The target was a bacterial helix-turn-helix transcriptional regulator.

Target sequence: MAIFQKLASGPIAVNELARQLPVSRPAVSQHLRVLKDAGLVTDMKEGTRRLYQLDPEGVARLRAHFDQMWTKALTAFKDAAEKPTTGEKHGQPSRTRTKRL

Starting minibinder: SSPSEVVRILIRASRQSEASKEAIGSLFAFILPKSFPDSLLSLMDSMQDAFKRLSPPIIEDLIELLEIAIVFAEANGNDDKVRRLEDYIKKLQ

A model of the two together, with the target as the first chain:
């Protein structure tokens, strides 16, 4: 079970996350810090505990970024495939006769 | 803080340990379609004759997409896809 699926289920504390995953608590804490710094996770205080959850806006921004890169790549490939190289032979031989004999 | 910098941070983090690789690969699998590595390989296969006509910024974007797909494929244990994706990075460099 991935850490991200657990975060998607709602706010959860580090200790509970570590109990549900086959990773150490320090590893969970390190991953949460990376995800928070990347804007993919937010945290809030509940009494003496910190709860972490997905940041839907951060996830949406990252998805939009992937969609943009993918669309740009497709457009660039289409444009490159449709442009003949300059200085190369442009015409095809105008041969229209079939051979006999 | 830009989305490209976020991706670079995530890819760098994925290289720190096997646990980080699985965690970041799981993140990419949550965000992207399951078919993303196959879709990217199909695109690369069909368009490799056009690589030399691509601009440097597009090549940089393709390398970033290939690195994301590698982390995705590594998390699934698909060594053949990882090798194919890595070969395309070499061809673009």
């Amino acid at each position: 079970m991935a850490i991200f699926q657990k975060l998607a289920s709602g706010p959860i504390a580090v200790n509970e996350l570590a109990r549900q995953l086959p990773v150490s608590r320090p590893a969970v804490s390190q991953h949460l810090r990376v995800l928070k710094d990347a804007g993919l996770v937010t945290d809030m205080k509940e009494g003496t505990r910190r709860l972490y959850q997905l940041d839907p806006e951060g996830v949406a921004r990252l998805r939009a970024h992937f969609d943009q890169m993918w669309t740009k790549a497709l457009t660039a490939f289409k444009d490159a495939a449709e442009k003949p190289t300059t200085g190369e032979k442009h015409g095809q031989p105008s041969r229209t006769r079939t051979k006999r004999l | 803080s830009s989305p490209s910098e976020v991706v670079r941070i995530l890819i760098r983090a994925s290289r720190q340990s096997e646990a980080s690789k699985e965690a970041i690969g799981s993140l990419f699998a949550f965000i992207l379609p399951k078919s993303f590595p196959d879709s990217l390989l199909s695109l690369m296969d069909s368009m490799q004759d056009a690589f030399k006509r691509l601009s440097p910024p597009i090549i940089e974007d393709l390398i970033e997409l290939l690195e994301i797909a590698i982390v995705f494929a590594e998390a699934n244990g698909n060594d053949d896809k990882v090798r194919r994706l890595e070969d395309y990075i070499k061809k673009l460099q």

All structures and outcomes below were predicted by computation, and no binding was measured.

The first mutant combined P3E, F30Y and I68Y. Its predicted interface was far less stable than that of the starting design, which remained the reference. Binder E3 still met target H65, and binder Y68 added target M69 to its contact with F66. Binder Y30 lost target A8, while binder S20 lost its hydrogen bond to target H31. These modest shifts did not readily explain so large a decline.

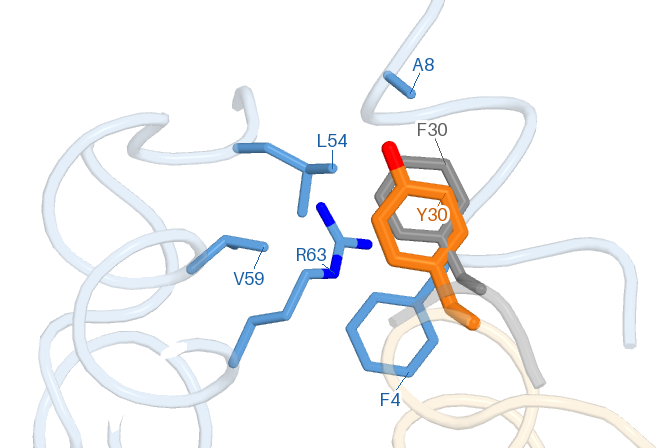
F30Y near target F4, A8, L54 and R63, with the old side chain in gray, the new one in orange and target residues in blue. Only one of the repeated predictions is pictured each time, with dashes for its possible hydrogen bonds; the text follows the consensus of the predictions, so the two can differ.

The L27P/F28K/L40V mutant looked like a large step backward in the prediction. Binder L27 had rested against target F4 and L40, binder F28 against target F66, and binder L40 against target W70. The mutant could not be placed reliably on the target. A proline within helix 2 and a charge beside an aromatic surface were both plausible causes.

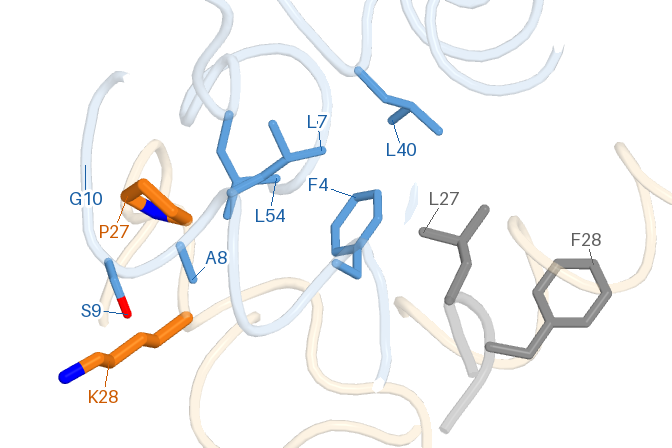
L27P and F28K laid onto the earlier pose, near target F4, A8, L40 and L54.

The F51H/L54V/D61Y variant was predicted to bind neither better nor worse than the reference and was not retained. Binder positions 51 and 54 both lost target F77, although binder A50 gained it. Binder Y61 traded a salt bridge with target K72 for packing against K72 and M69. Gains and losses may have cancelled.

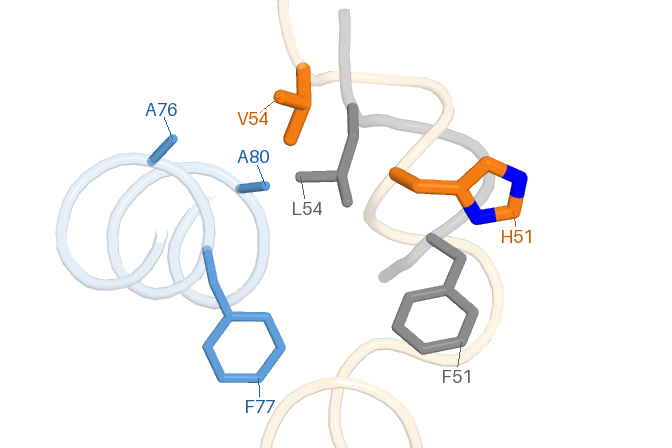
L54V and F51H near target A76, F77 and A80.

The binder was next changed by S4P, F28L, L32F and F51L. Predicted binding was impaired, and the reference stood. Binder P4 settled against target H65, while binder F32 and L51 preserved contacts with target F66 and F77, respectively. Binder L28 no longer held target F66, suggesting that leucine covered this ring less well than phenylalanine.

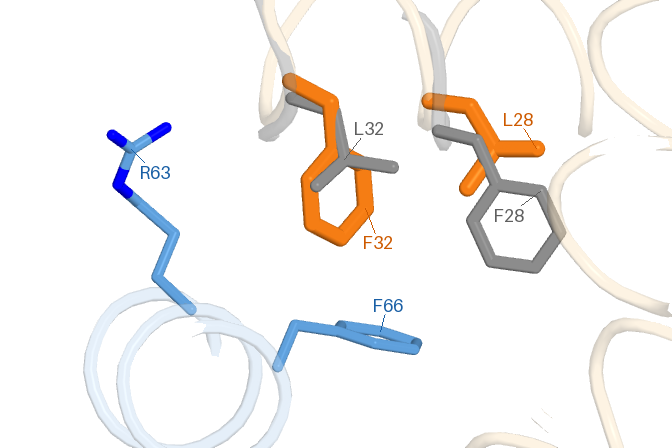
L32F and F28L near target R63 and F66.

Carrying L10E, A23E and F28Y, the binder formed a weaker predicted interaction than the reference, and the mutant was dropped. Binder E23 gained hydrogen bonds to the backbone of target I3 and F4, and binder Y28 kept target F66. However, binder position 10 lost target L40, and the bond from binder S20 to target H31 disappeared. Placing carboxylates beside largely nonpolar surface may have outweighed the new bonds.

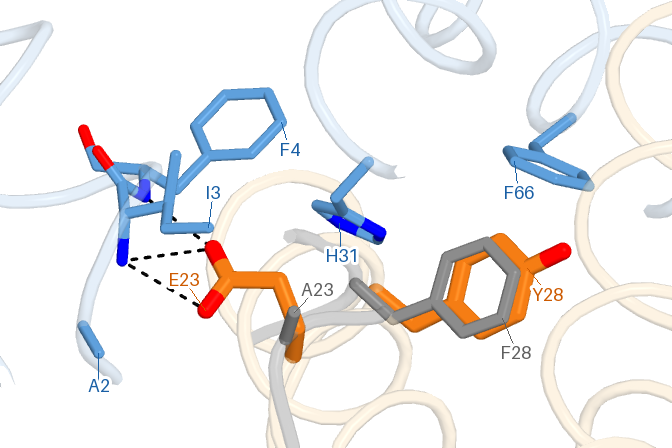
A23E and F28Y near target I3, F4, H31 and F66.

Judged against the reference, L27A, F30Y and A50Y conferred improved predicted binding, and this mutant became the reference. Binder A27 kept target F4 but released L40. In helix 3, binder Y50 extended from target A80 to A81, plausibly covering surface that alanine could not reach. Binder Y30 preserved the phenylalanine's contacts with target F4, A8, L54 and R63. Because F30Y had also appeared in a much poorer mutant, its own contribution was unclear.

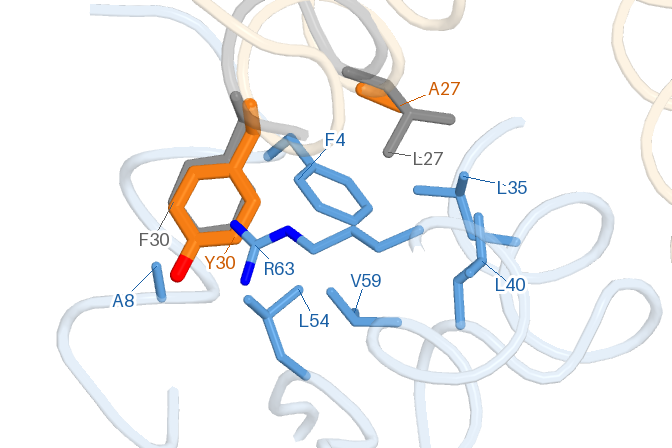
F30Y and L27A near target F4, A8, L40, L54 and R63.

After I9F, S20N and A23M, the modelled interface was plausibly more stable, and all three substitutions entered the reference. In helix 1, binder F9 reached target V34, D37 and A38, where isoleucine had made no lasting contact. Binder M23 added target I3, V34 and L35 to alanine's contact with H31, and binder N20 retained a hydrogen bond to that histidine. The larger hydrophobic side chains probably filled unused space.

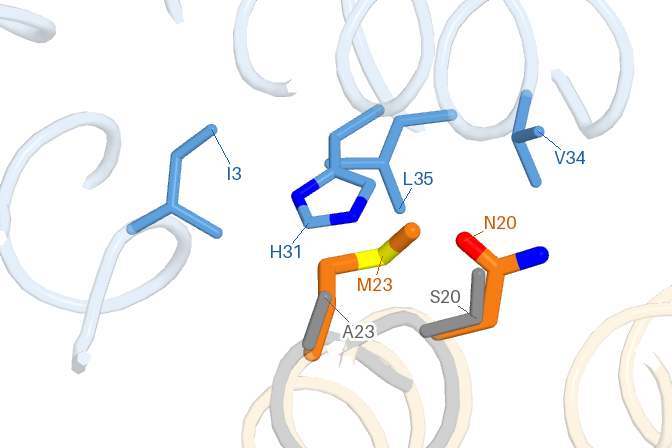
A23M and S20N near target I3, H31, V34 and L35.

The S4Y/E22L/I31Y mutant looked like a step backward in predicted binding and was discarded. Binder Y4 lost the serine's hydrogen bond to target H65, and binder L22 found no stable partner. Binder Y31 exchanged target L40 for V59, while neighboring Y30 lost its backbone hydrogen bond to target R63. The bulkier ring may have unsettled this end of helix 2.

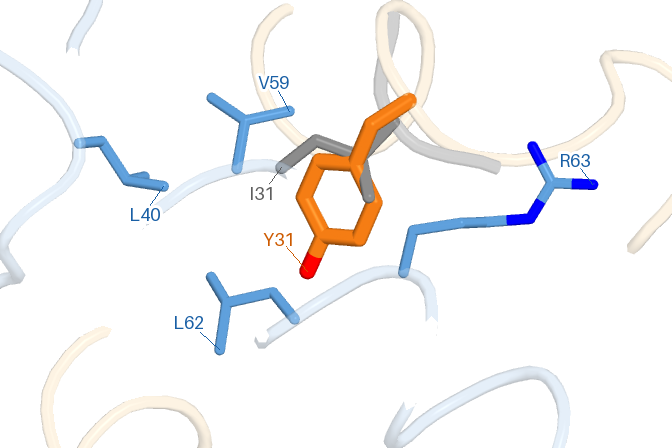
I31Y near target L40, V59, L62 and R63.

The S4K/V6Y/A13W variant was predicted to be a worse binder than the reference, which was kept. Binder K4 touched target H65 without a hydrogen bond, and binder Y6 kept target A38 but lost L62. Binder W13 spread over target Q30, H31 and V34, yet binder F9 lost target D37 and A38, and binder N20 lost its bond to target H31. The added bulk may have displaced existing contacts.

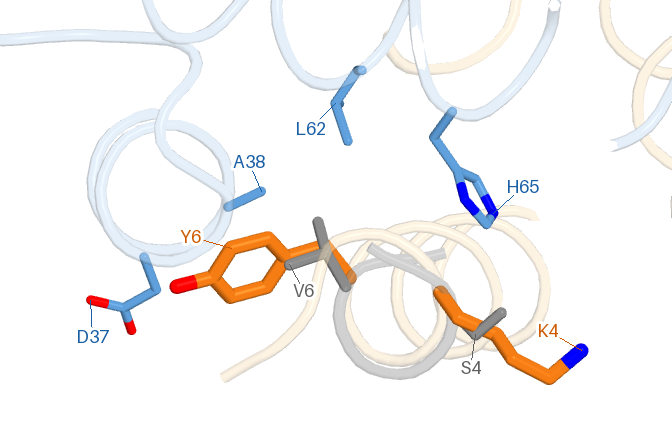
V6Y and S4K near target D37, A38, L62 and H65.

Helix 2 then received S26L, A27Y and I31V. Computed binding was impaired, so none was carried forward. Binder L26 met target F4, and binder Y27 reached beyond F4 to target L35, L40 and L62. However, the shorter binder V31 lost target L40 and L62, while binder M23 and Y30 lost target L35 and A8, respectively. The tyrosine appeared to take over its neighbors' contacts.

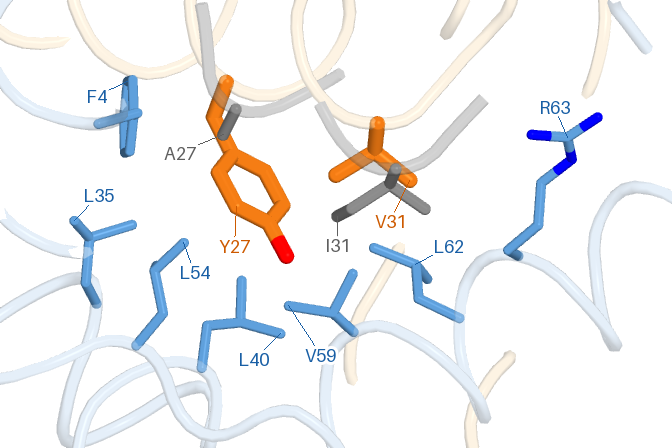
I31V and A27Y near target F4, L35, L40, L62 and R63.

With M23H, F36Y and M47L, the predicted interaction was weaker than that of the unchanged reference. Binder position 36 moved from target F66 to W70, and binder L47 kept target F77. Binder H23 retained target I3 and H31 but lost V34 and L35, suggesting that a rigid, polar ring suited this hydrophobic patch less well than flexible methionine.

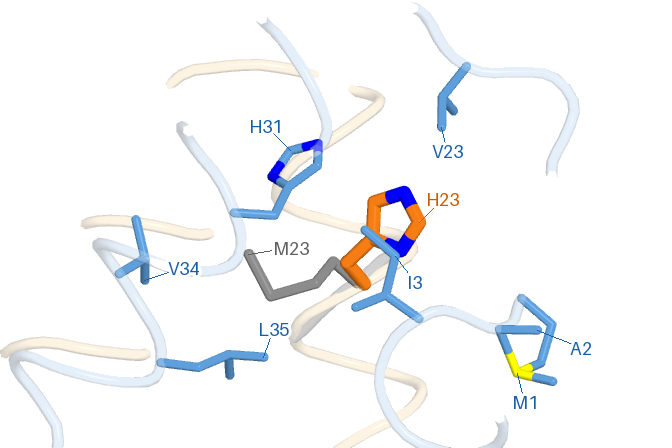
M23H near target I3, H31, V34 and L35.

Relative to the reference, F36L, R53Q and E64D conferred essentially no change in predicted binding and were not adopted. Binder L36 shifted from target F66 to W70. Binder Q53 lost the arginine's hydrogen bond to the target A80 backbone, and the shorter binder D64 lost the bond to target H65 and only grazed M69. These polar contacts therefore seemed dispensable.

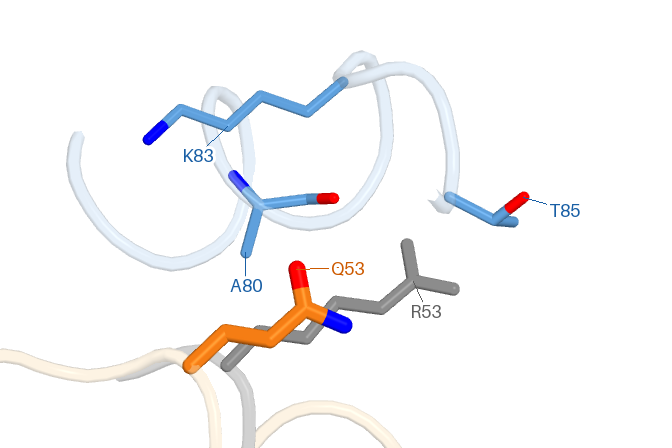
R53Q near target A80, K83 and T85.

Following A13K, A19T, E22Q and I58K, the predicted interface was plausibly more stable, making this mutant the reference. Binder K13 and T19 engaged target V34 and V23, respectively, where the alanines had made only glancing contacts. Binder Q22 had no consistent partner, and binder K58 kept target A76 but lost K72. Binder V7 and F28 regained target F66 as binder P33 and F36 lost it, and binder Y30 lost its backbone bond to target R63. Added packing at the edge may have helped, but no substitution was isolated.

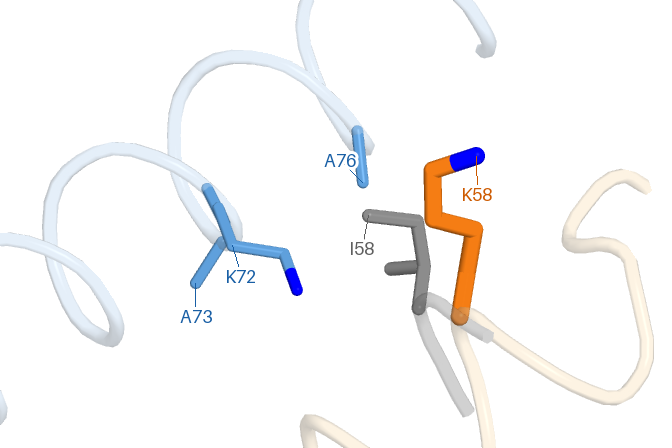
I58K near target K72, A73 and A76.

The L10K/K13R/L54I/L65M mutant looked like a major setback in the prediction and was rejected. The binder shifted on the target. Binder K10 moved from target A38 to D37, binder R13 lost target V34, and binder V6 and V7 lost their hydrophobic partners. Binder I54 left target A76 and F77 for A80, while binder M65 added target W70. As with L10E, a charge at position 10 may have loosened helix 1.

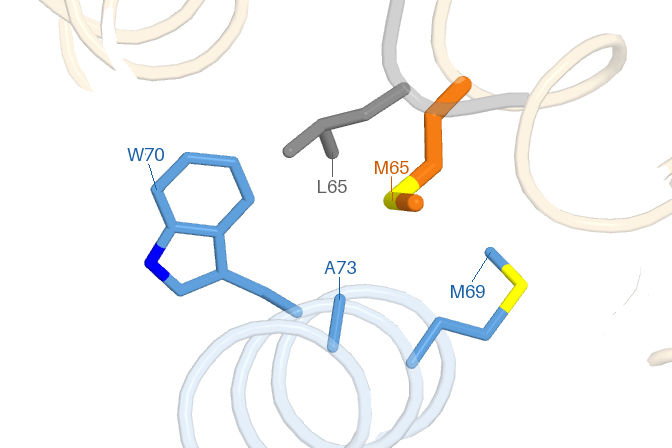
L65M near target M69, W70 and A73.

The M23L/L62K/E64R variant was expected to bind worse than the reference and was set aside. Binder L23 lost target I3, and binder R64 still touched target M69. In helix 4, binder K62 gave up the leucine's contacts with target A73 and F77, consistent with a charged side chain being ill suited to that nonpolar surface.

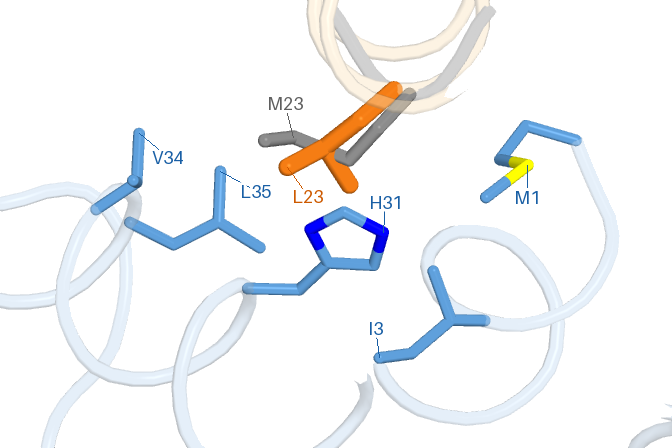
M23L near target I3, H31, V34 and L35.

The binder was altered by M23D, A27M and I31Q. Predicted binding was severely impaired, and the reference was retained. Binder D23 kept only target H31, although binder M27 added target L40 and L62. Binder Q31 hydrogen-bonded to the target V59 backbone but lost F4, L62 and R63. Polar side chains at positions 23 and 31 probably sacrificed more hydrophobic packing than M27 supplied.

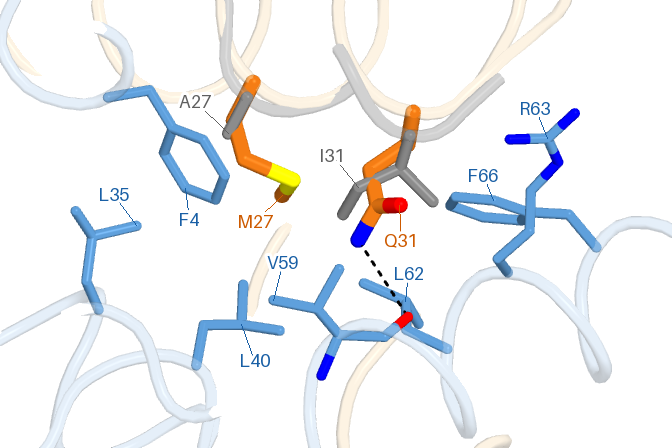
I31Q and A27M near target F4, L35, L40, V59, L62 and R63.

The best design carried I9F, A13K, A19T, S20N, E22Q, A23M, L27A, F30Y, A50Y and I58K. It had a confidently modelled interface and was predicted to bind far better than the starting design.

Final sequence: SSPSEVVRFLIRKSRQSETNKQMIGSAFAYILPKSFPDSLLSLMDSMQDYFKRLSPPKIEDLIELLEIAIVFAEANGNDDKVRRLEDYIKKLQ

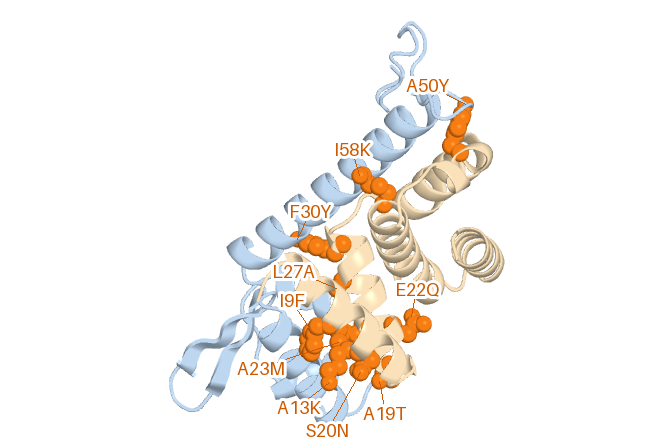
The final complex, with the target in pale blue, the binder in pale orange and side chains that differ from the start as orange spheres.

The predictions favored broad hydrophobic coverage of this target, although the combined substitutions left individual preferences uncertain. Around target I3, H31, V34, L35 and A38, they favored phenylalanine at binder position 9, leucine at 10, methionine at 23 and a hydrogen-bonding residue at 20. Around target F4, L62, R63 and F66, they favored a small side chain at binder position 27, aromatics at 28 and 30, and isoleucine at 31. Target W70 and F77 were covered by nonpolar binder residues including L40, L43, M47 and L62, with binder Y50 extending to target A80 and A81. Lysine was accommodated at binder positions 13 and 58. The predictions argued against charges at binder positions 10, 23, 28 and 62, proline within helix 2, and bulky or polar replacements that gained contacts at the expense of existing hydrophobic packing.